# Side-chain changes in a minibinder for bacterial ribonuclease H

Target, bacterial ribonuclease H: MSEPQRPHVVIFTDGACSGNPGPGGWGAILRFGEIEKELKGGENPTTNNRMELLAAISALEALKRSAIVDLTTDSQYVRQGITSWIFNWKKNGWRTSDKKPVKNVDLWQRLDAALKPHEVRWHWIKGHAGHAENERADELAREGLAENR

Starting binder: MDEKVYKKAKEILDEFFEMLEKNFPEELKNEKDLEYIRENFRMYFSFYLSMFLYENGIKSPEEIEKYFRKYYGIMEEELLERIKKFRKR

Co-folded model of the target and the binder:
């Protein structure tokens, strides 16, 4: 008997912010087979790094069951967190060496929780290099920003 | 290109294990941490492999997934063997 297969979801994300801090938006595209779903949102005030995180978080939270996920971002901040910082933060109770909470700890903890049900593989791309899905995610982020000025 | 990707996959594994050995030796000994280590390796490996592929002109998601499927299992098995050896000392 074959095992039930987890769905495979491909996700593209982007964030945008006018100022730092300032009004910001995020966008995501979720692709499952032939079906695509577009998500967007925003906050004011916020930062670009918070919008990059929120894009990934919101996309993962939109999944209704455990999935195999290929998640693409152009954020060096997200990459550095996932590959280097989060391992230390979880071990150290989400605090810096001077015992203050990690910056954006609310979103990092939320991302960590959102990752847990899924088999996530992260991919990095250079932003604004002509990738259609990244460009569409950027458009969604800018729409979210505009809606939250 | 396959030989370049295999070499890079080995480098990614080497760097990941060296980081664990240096900074998290107690976690390497603890069976309860093994699943977390495997999950972190998967994310670490996929990020750095995709960056390498991108830098070498391999940018389609389908082609990147193909290389991931080809090498991830091999490198994960090697990671587990290194962890096993570390525990035996």
């Amino acid at each position: 008997m074959s095992e039930p297969q987890r769905p495979h979801v491909v996700i593209f994300t982007d964030g945008a912010c006018s100022g730092n801090p300032g009004p910001g938006g995020w966008g995501a595209i979720l692709r499952f087979g032939e079906i695509e779903k577009e998500l967007k949102g925003g906050e004011n005030p916020t930062t670009n790094n918070r919008m990059e995180l929120l894009a990934a978080i919101s996309a993962l939270e939109a999944l209704k069951r455990s999935a195999i996920v290929d998640l693409t971002t152009d954020s060096q901040y997200v990459r550095q967190g996932i590959t280097s910082w989060i391992f230390n933060w979880k071990k150290n109770g989400w605090r810096t060496s001077d015992k203050k909470p990690v910056k954006n700890v609310d979103l990092w903890q939320r991302l960590d929780a959102a990752l847990k049900p899924h088999e996530v593989r992260w991919h990095w791309i250079k932003g604004h290099a002509g990738h259609a899905e990244n460009e569409r995610a950027d458009e969604l982020a800018r729409e979210g920003l505009a809606e939250n000025r | 290109m396959d030989e370049k990707v295999y070499k890079k996959a080995k480098e990614i594994l080497d760097e990941f294990f060296e980081m664990l050995e240096k900074n998290f030796p107690e976690e390497l000994k603890n069976e309860k941490d093994l699943e977390y280590i495997r999950e972190n390796f998967r994310m670490y490996f996929s990020f750095y492999l995709s960056m390498f592929l991108y830098e070498n002109g391999i940018k389609s998601p389908e082609e990147i997934e193909k290389y991931f499927r080809k090498y991830y299992g091999i490198m994960e098995e090697e990671l587990l063997e290194r962890i096993k050896k570390f525990r035996k000392r």

All structures and effects on binding described here were predicted by computation, and none was measured.

## Y36→M

Compared with the starting binder, Y36→M was predicted to bind better. The tyrosine, in binder helix 3, had rested against target F87 and K90. Methionine kept both contacts and also reached target K91, perhaps because a flexible chain fitted more easily between an aromatic ring and the hydrocarbon stems of lysines. Farther away, binder P61 met target F12 and binder I64 met target H123.

This mutant became the reference, meaning the best design so far, on which each new mutant was built and against which it was judged.

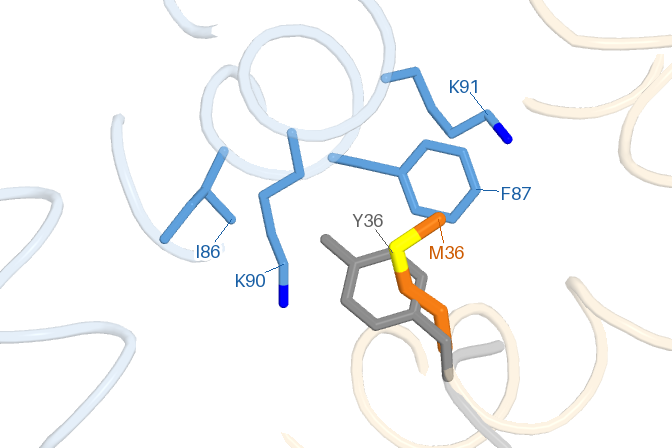
Y36→M beside target I86, F87, K90 and K91, with the old side chain in gray, the new one in orange and target residues in blue. These views use one predicted model apiece and draw its polar contacts as dashes; the discussion ignores those that don't recur across predictions.

## Y44→A

Per the model, Y44→A probably left recognition of the target intact. At this helix 3 position, alanine touched target T83 as tyrosine had, which suggested that the ring added little. With no advantage to the change, the reference kept Y44.

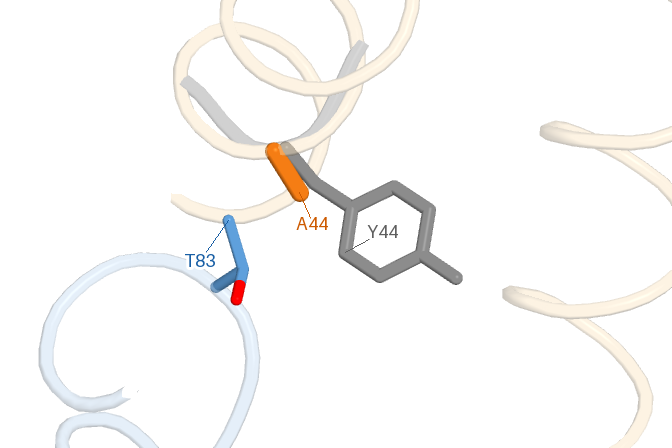
Y44→A next to target T83.

## Y48→L

The next mutant carried Y48→L and was predicted to be a tighter binder than the reference. The helix 3 tyrosine had formed hydrogen bonds to target R79 and T83. Leucine gave up both but stayed against T83. Elsewhere, binder F24 gained contact with target K91, binder F47 reached target V78, and binder Y54 formed a hydrogen bond to target H131.

A hydrogen bond across an interface often just replaces one to water, so the losses may have cost little, while the smaller side chain may have let the helix settle. L48 was carried forward.

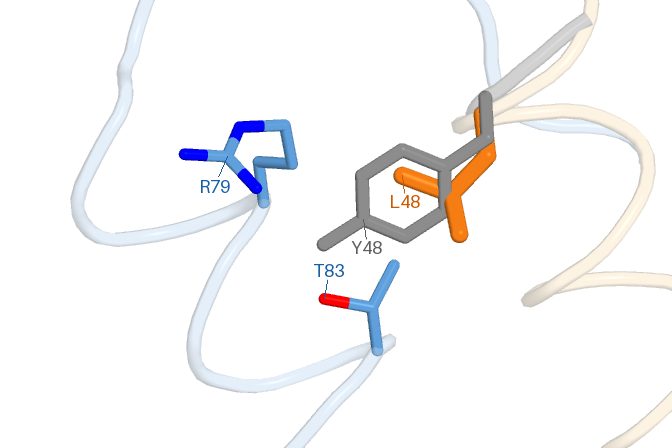
Y48→L with target R79 and T83.

## N40→G

With N40→G, the modelled complex seemed more loosely bound. Asparagine in helix 3 had lain against target F87, whereas glycine made no lasting contact, and binder I37 lost its hold on F87 as well. Thinner coverage of that ring was a likely cause, and glycine's flexibility may have added to it. The reference kept N40.

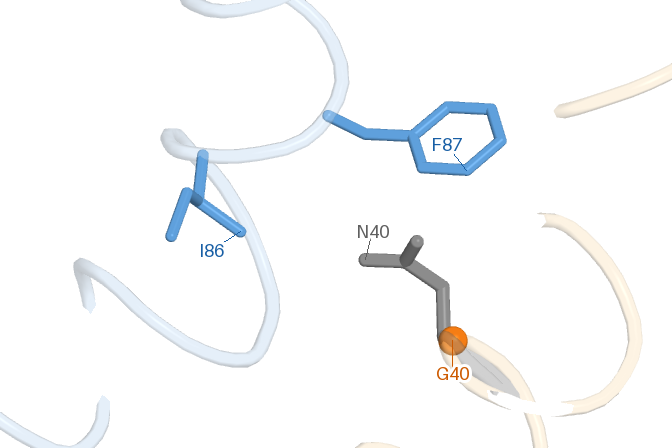
N40→G near target I86 and F87.

## Y54→W

Against the reference, Y54→W was computed to bind worse. Tyrosine, late in helix 3, had touched target W124, I125, K126 and H131 and formed a hydrogen bond to H131. Tryptophan retained only I125. Binder L48 also parted from target T83, and binder K59 from target H131. The larger ring, which lacks the hydroxyl, apparently could not sit in the same place, and Y54 stayed.

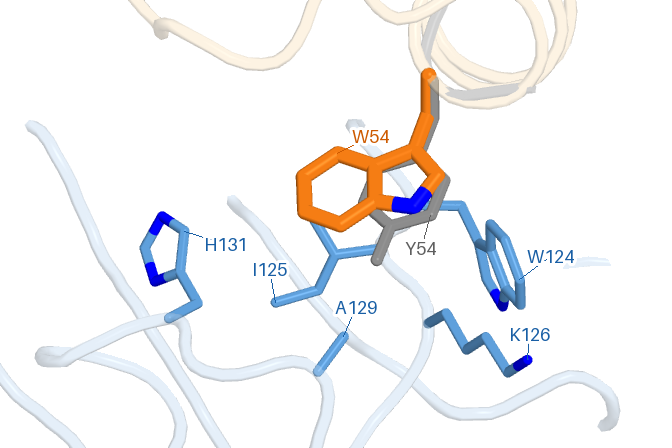
Y54→W among target W124, I125, K126, A129 and H131.

## M51→I

According to the model, M51→I probably made little difference to recognition. Both side chains reached from helix 3 to target R79 and W124, so either hydrophobic shape seemed adequate there. Binder K59 lost contact with target H131 at no evident cost. The reference retained M51.

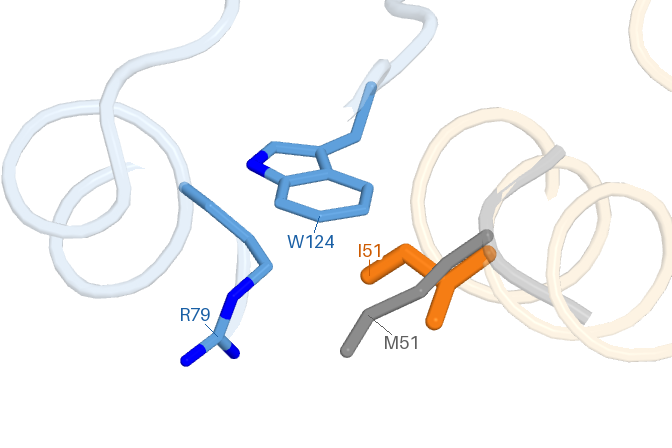
M51→I with target R79 and W124.

## M43→V

M43→V was evaluated next and gave a far looser predicted binder than the reference. Methionine had extended from helix 3 to target L115 and W122. The valine mutant could not be placed reliably on the target, so it offered no new contacts to examine. Valine branches right beside the backbone, and that bulk may have been awkward where the helix ran close to the target. The change was dropped.

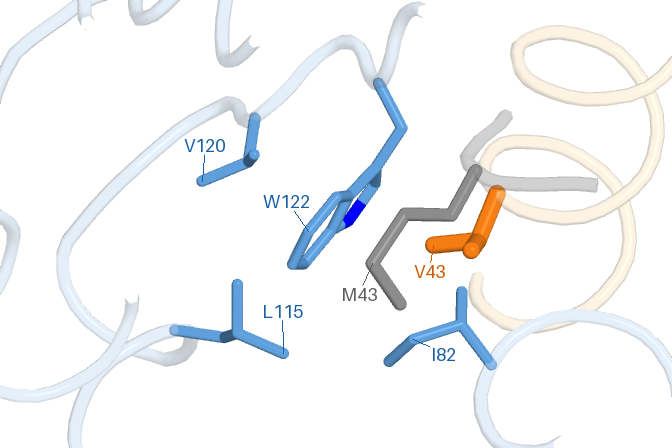
M43→V near target I82, L115, V120 and W122.

## F24→N

With F24→N, the predicted complex appeared less tightly bound. Phenylalanine, in the loop after binder helix 1, had touched target F87, N88 and K91. Asparagine still met F87 and formed a hydrogen bond to N88, but no longer reached K91. Binder I37 lost target F87, and target H131 lost both its hydrogen bond with binder Y54 and its contact with binder K59. The new polar bond apparently did not make up for the ring, and the reference was unchanged.

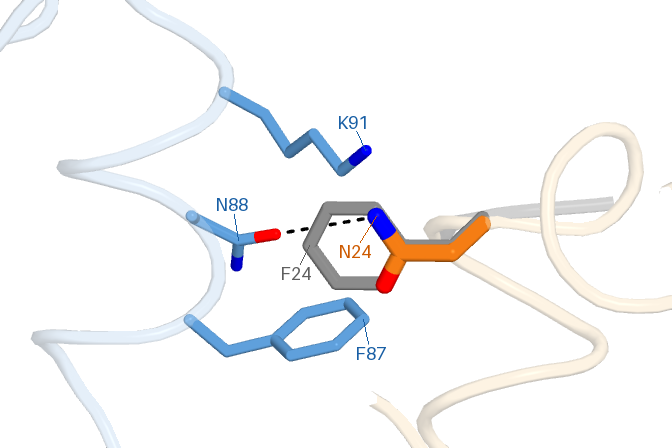
F24→N with target F87, N88 and K91.

## F24→K

Relative to the reference, F24→K was predicted to bind far worse. No dependable bound arrangement emerged to compare with phenylalanine's contacts at target F87, N88 and K91. Lysine removed the aromatic surface and would have brought a positive charge near target K91, which could explain why it fared worse than asparagine. It was not kept.

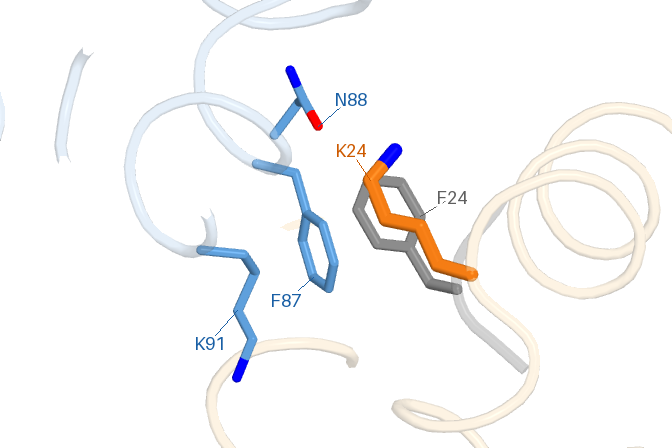
F24→K laid onto the reference's pose, beside target F87, N88 and K91.

## S46→E

Per the model, S46→E probably impaired recognition severely. Serine in helix 3 had touched target R121 and formed a hydrogen bond to the backbone of target W122. With glutamate, the binder's position became uncertain. An acid near an arginine might look attractive, but serine lay close against a target strand, where a longer, charged side chain probably lacked room. S46 remained.

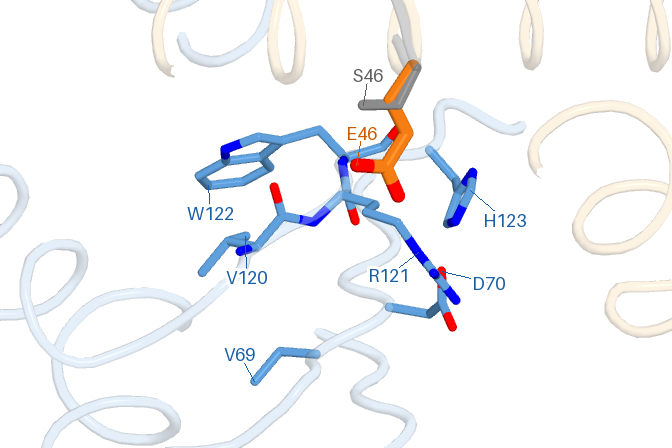
S46→E laid onto the reference's pose, with target V69, D70, V120, R121, W122 and H123.

## L48→T

The L48→T mutant was predicted to be about as tight a binder as the reference. Leucine had leaned on target T83, which threonine only grazed. Binder E65 lost its salt bridge to target R121 and came against target D70. Close packing from this helix 3 position thus seemed dispensable, and leucine's earlier benefit may have come from removing the tyrosine. The reference kept L48.

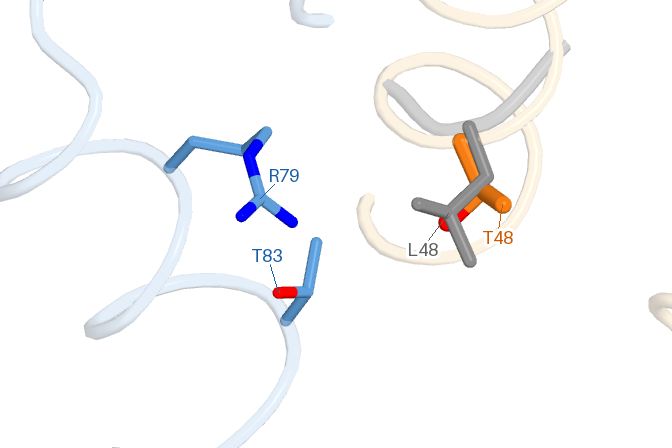
L48→T near target R79 and T83.

## L20→K

With L20→K, the computed complex seemed far more loosely bound. Leucine in helix 1 had been one of several binder side chains gathered around target F87, and the model found no convincing placement for the lysine mutant. Burying a charge is costly, so lysine may have disrupted this largely nonpolar cluster or the binder's own fold. L20 was retained.

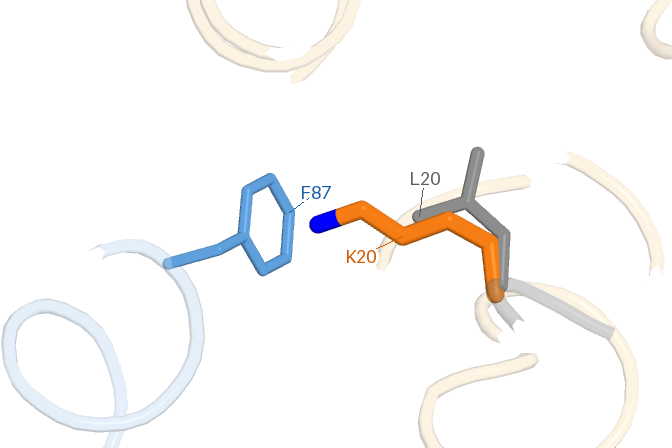
L20→K laid onto the reference's pose, next to target F87.

## N23→D, F24→Y and M43→G

Versus the reference, the mutant combining N23→D, F24→Y and M43→G was predicted to bind better. Position 23, in helix 1, had no persistent target contact before or after. In the loop, Y24 stayed against target F87 and N88, lost target K91 and added a hydrogen bond to N88. In helix 3, G43 gave up methionine's packing with target L115 and W122 and merely brushed target I82, T83 and W122.

The surroundings shifted too. Binder S46 now pressed against target W122, binder Y54 formed a hydrogen bond to the backbone of target K126, and binder E65 touched target D70. Binder F47 lost its backbone hydrogen bond with target W122, and binder L48 left target T83. This mutant alone could not show which change was responsible. All three entered the reference.

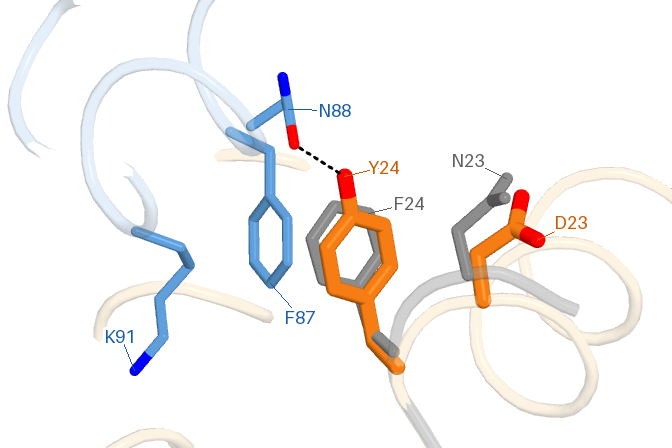
F24→Y and N23→D with target F87, N88 and K91.

## Y24→F

In the model, Y24→F probably impaired recognition relative to the new reference. Phenylalanine preserved the loop's contacts with target F87 and N88 but could not form the hydrogen bond to N88. This reversal isolated the hydroxyl. Taken with the asparagine and lysine mutants, it suggested that the site was best served by a ring and a hydrogen bond together. Y24 stayed.

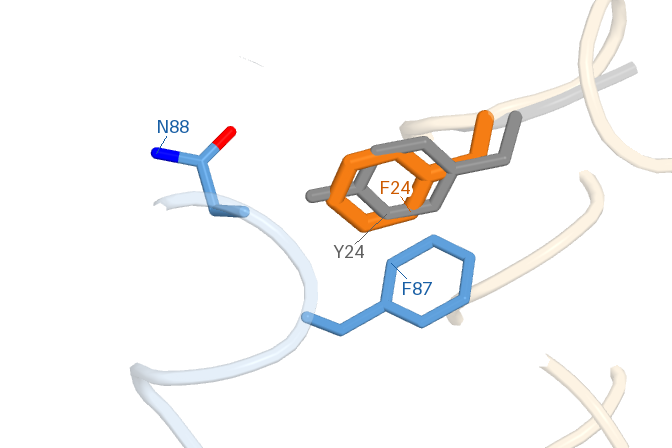
Y24→F beside target F87 and N88.

## G43→M, Y44→V and M51→E

The helix 3 changes G43→M, Y44→V and M51→E were evaluated together, and the result was a looser predicted binder than the reference. M43 again reached target L115 and W122, V44 maintained the contact with target T83, and E51 formed a salt bridge to target R79 while still touching target W124.

Binder F47 regained its backbone hydrogen bond with target W122. However, binder E39 lost a salt bridge to target K116, binder S46 no longer packed against target W122, and binder Y54 left target W124. The decline could not be assigned to any one change from this mutant, and none was kept.

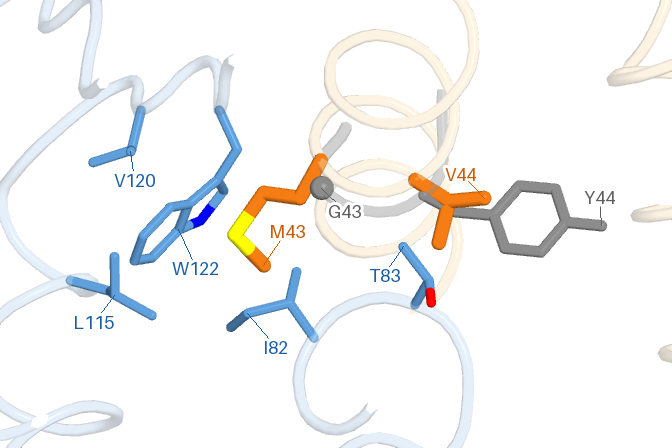
G43→M and Y44→V with target I82, T83, L115, V120 and W122.

## G43→M

With G43→M alone, the modelled complex seemed far more loosely bound. Methionine replaced glycine's glancing contacts with packing against target L115 and W122, and binder F47 recovered its backbone bond to W122. Binder Y24 also gained contact with target K91 and a hydrogen bond to the backbone of target N88. Against this, binder M36 lost target K90, binder E39 lost its salt bridge to target K116, and binder S46 lost its packing against target W122.

The contacts alone did not explain so large a drop. Glycine may have let helix 3 seat more closely, with flexible methionine accommodated at a cost and branched valine, though smaller, fitting worse still. The preceding mutant had suffered less, hinting that Y44→V and M51→E together offset part of the penalty. G43 was kept.

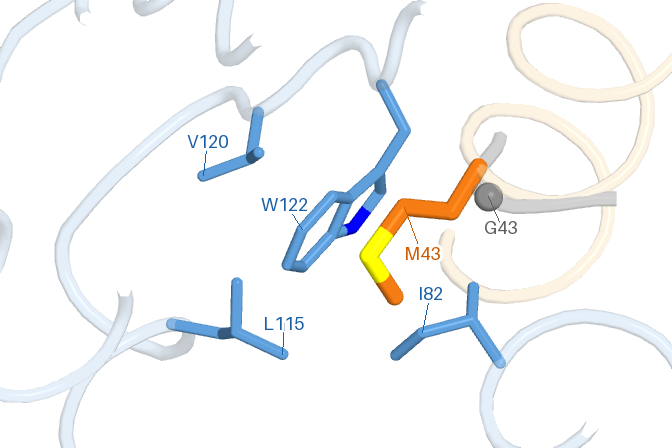
G43→M near target I82, L115, V120 and W122.

## The final design

The best design overall was the mutant that added N23→D, F24→Y and M43→G to the earlier Y36→M and Y48→L. It was predicted to bind far better than the starting binder, and its interface was modelled with confidence.

Final binder: MDEKVYKKAKEILDEFFEMLEKDYPEELKNEKDLEMIRENFRGYFSFLLSMFLYENGIKSPEEIEKYFRKYYGIMEEELLERIKKFRKR

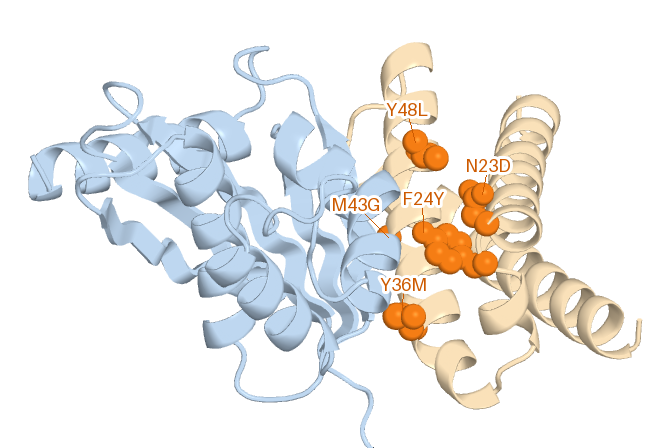
The whole final complex, with the target in pale blue, the binder in pale orange and side chains that differ from the start as orange spheres.

## What this target wanted from a binder

The predictions favored a largely nonpolar cluster around target F87, built from binder L20, Y24, M36, I37 and N40. Tyrosine did best at 24, offering both a ring and a hydrogen bond, and methionine outperformed tyrosine at 36. Nearby, binder E27 and D33 formed salt bridges with target K91, although neither was varied.

Along the target stretch from R121 to H131, the predictions favored glycine at binder position 43, a small hydrogen-bonding serine at 46 and tyrosine at 54. Binder F47 lay among target residues including I82, W122 and W124, and binder R42 and S50 bonded to the target backbone, but their importance was inferred from contacts alone. Other binder positions were more tolerant: tyrosine or alanine served at 44, leucine or threonine at 48, and methionine or isoleucine at 51.

In the binder, the predictions argued most strongly against lysine at 20 or 24, glutamate at 46, and valine or methionine at 43. They also disfavored asparagine at 24, glycine at 40, tyrosine at 48 and tryptophan at 54.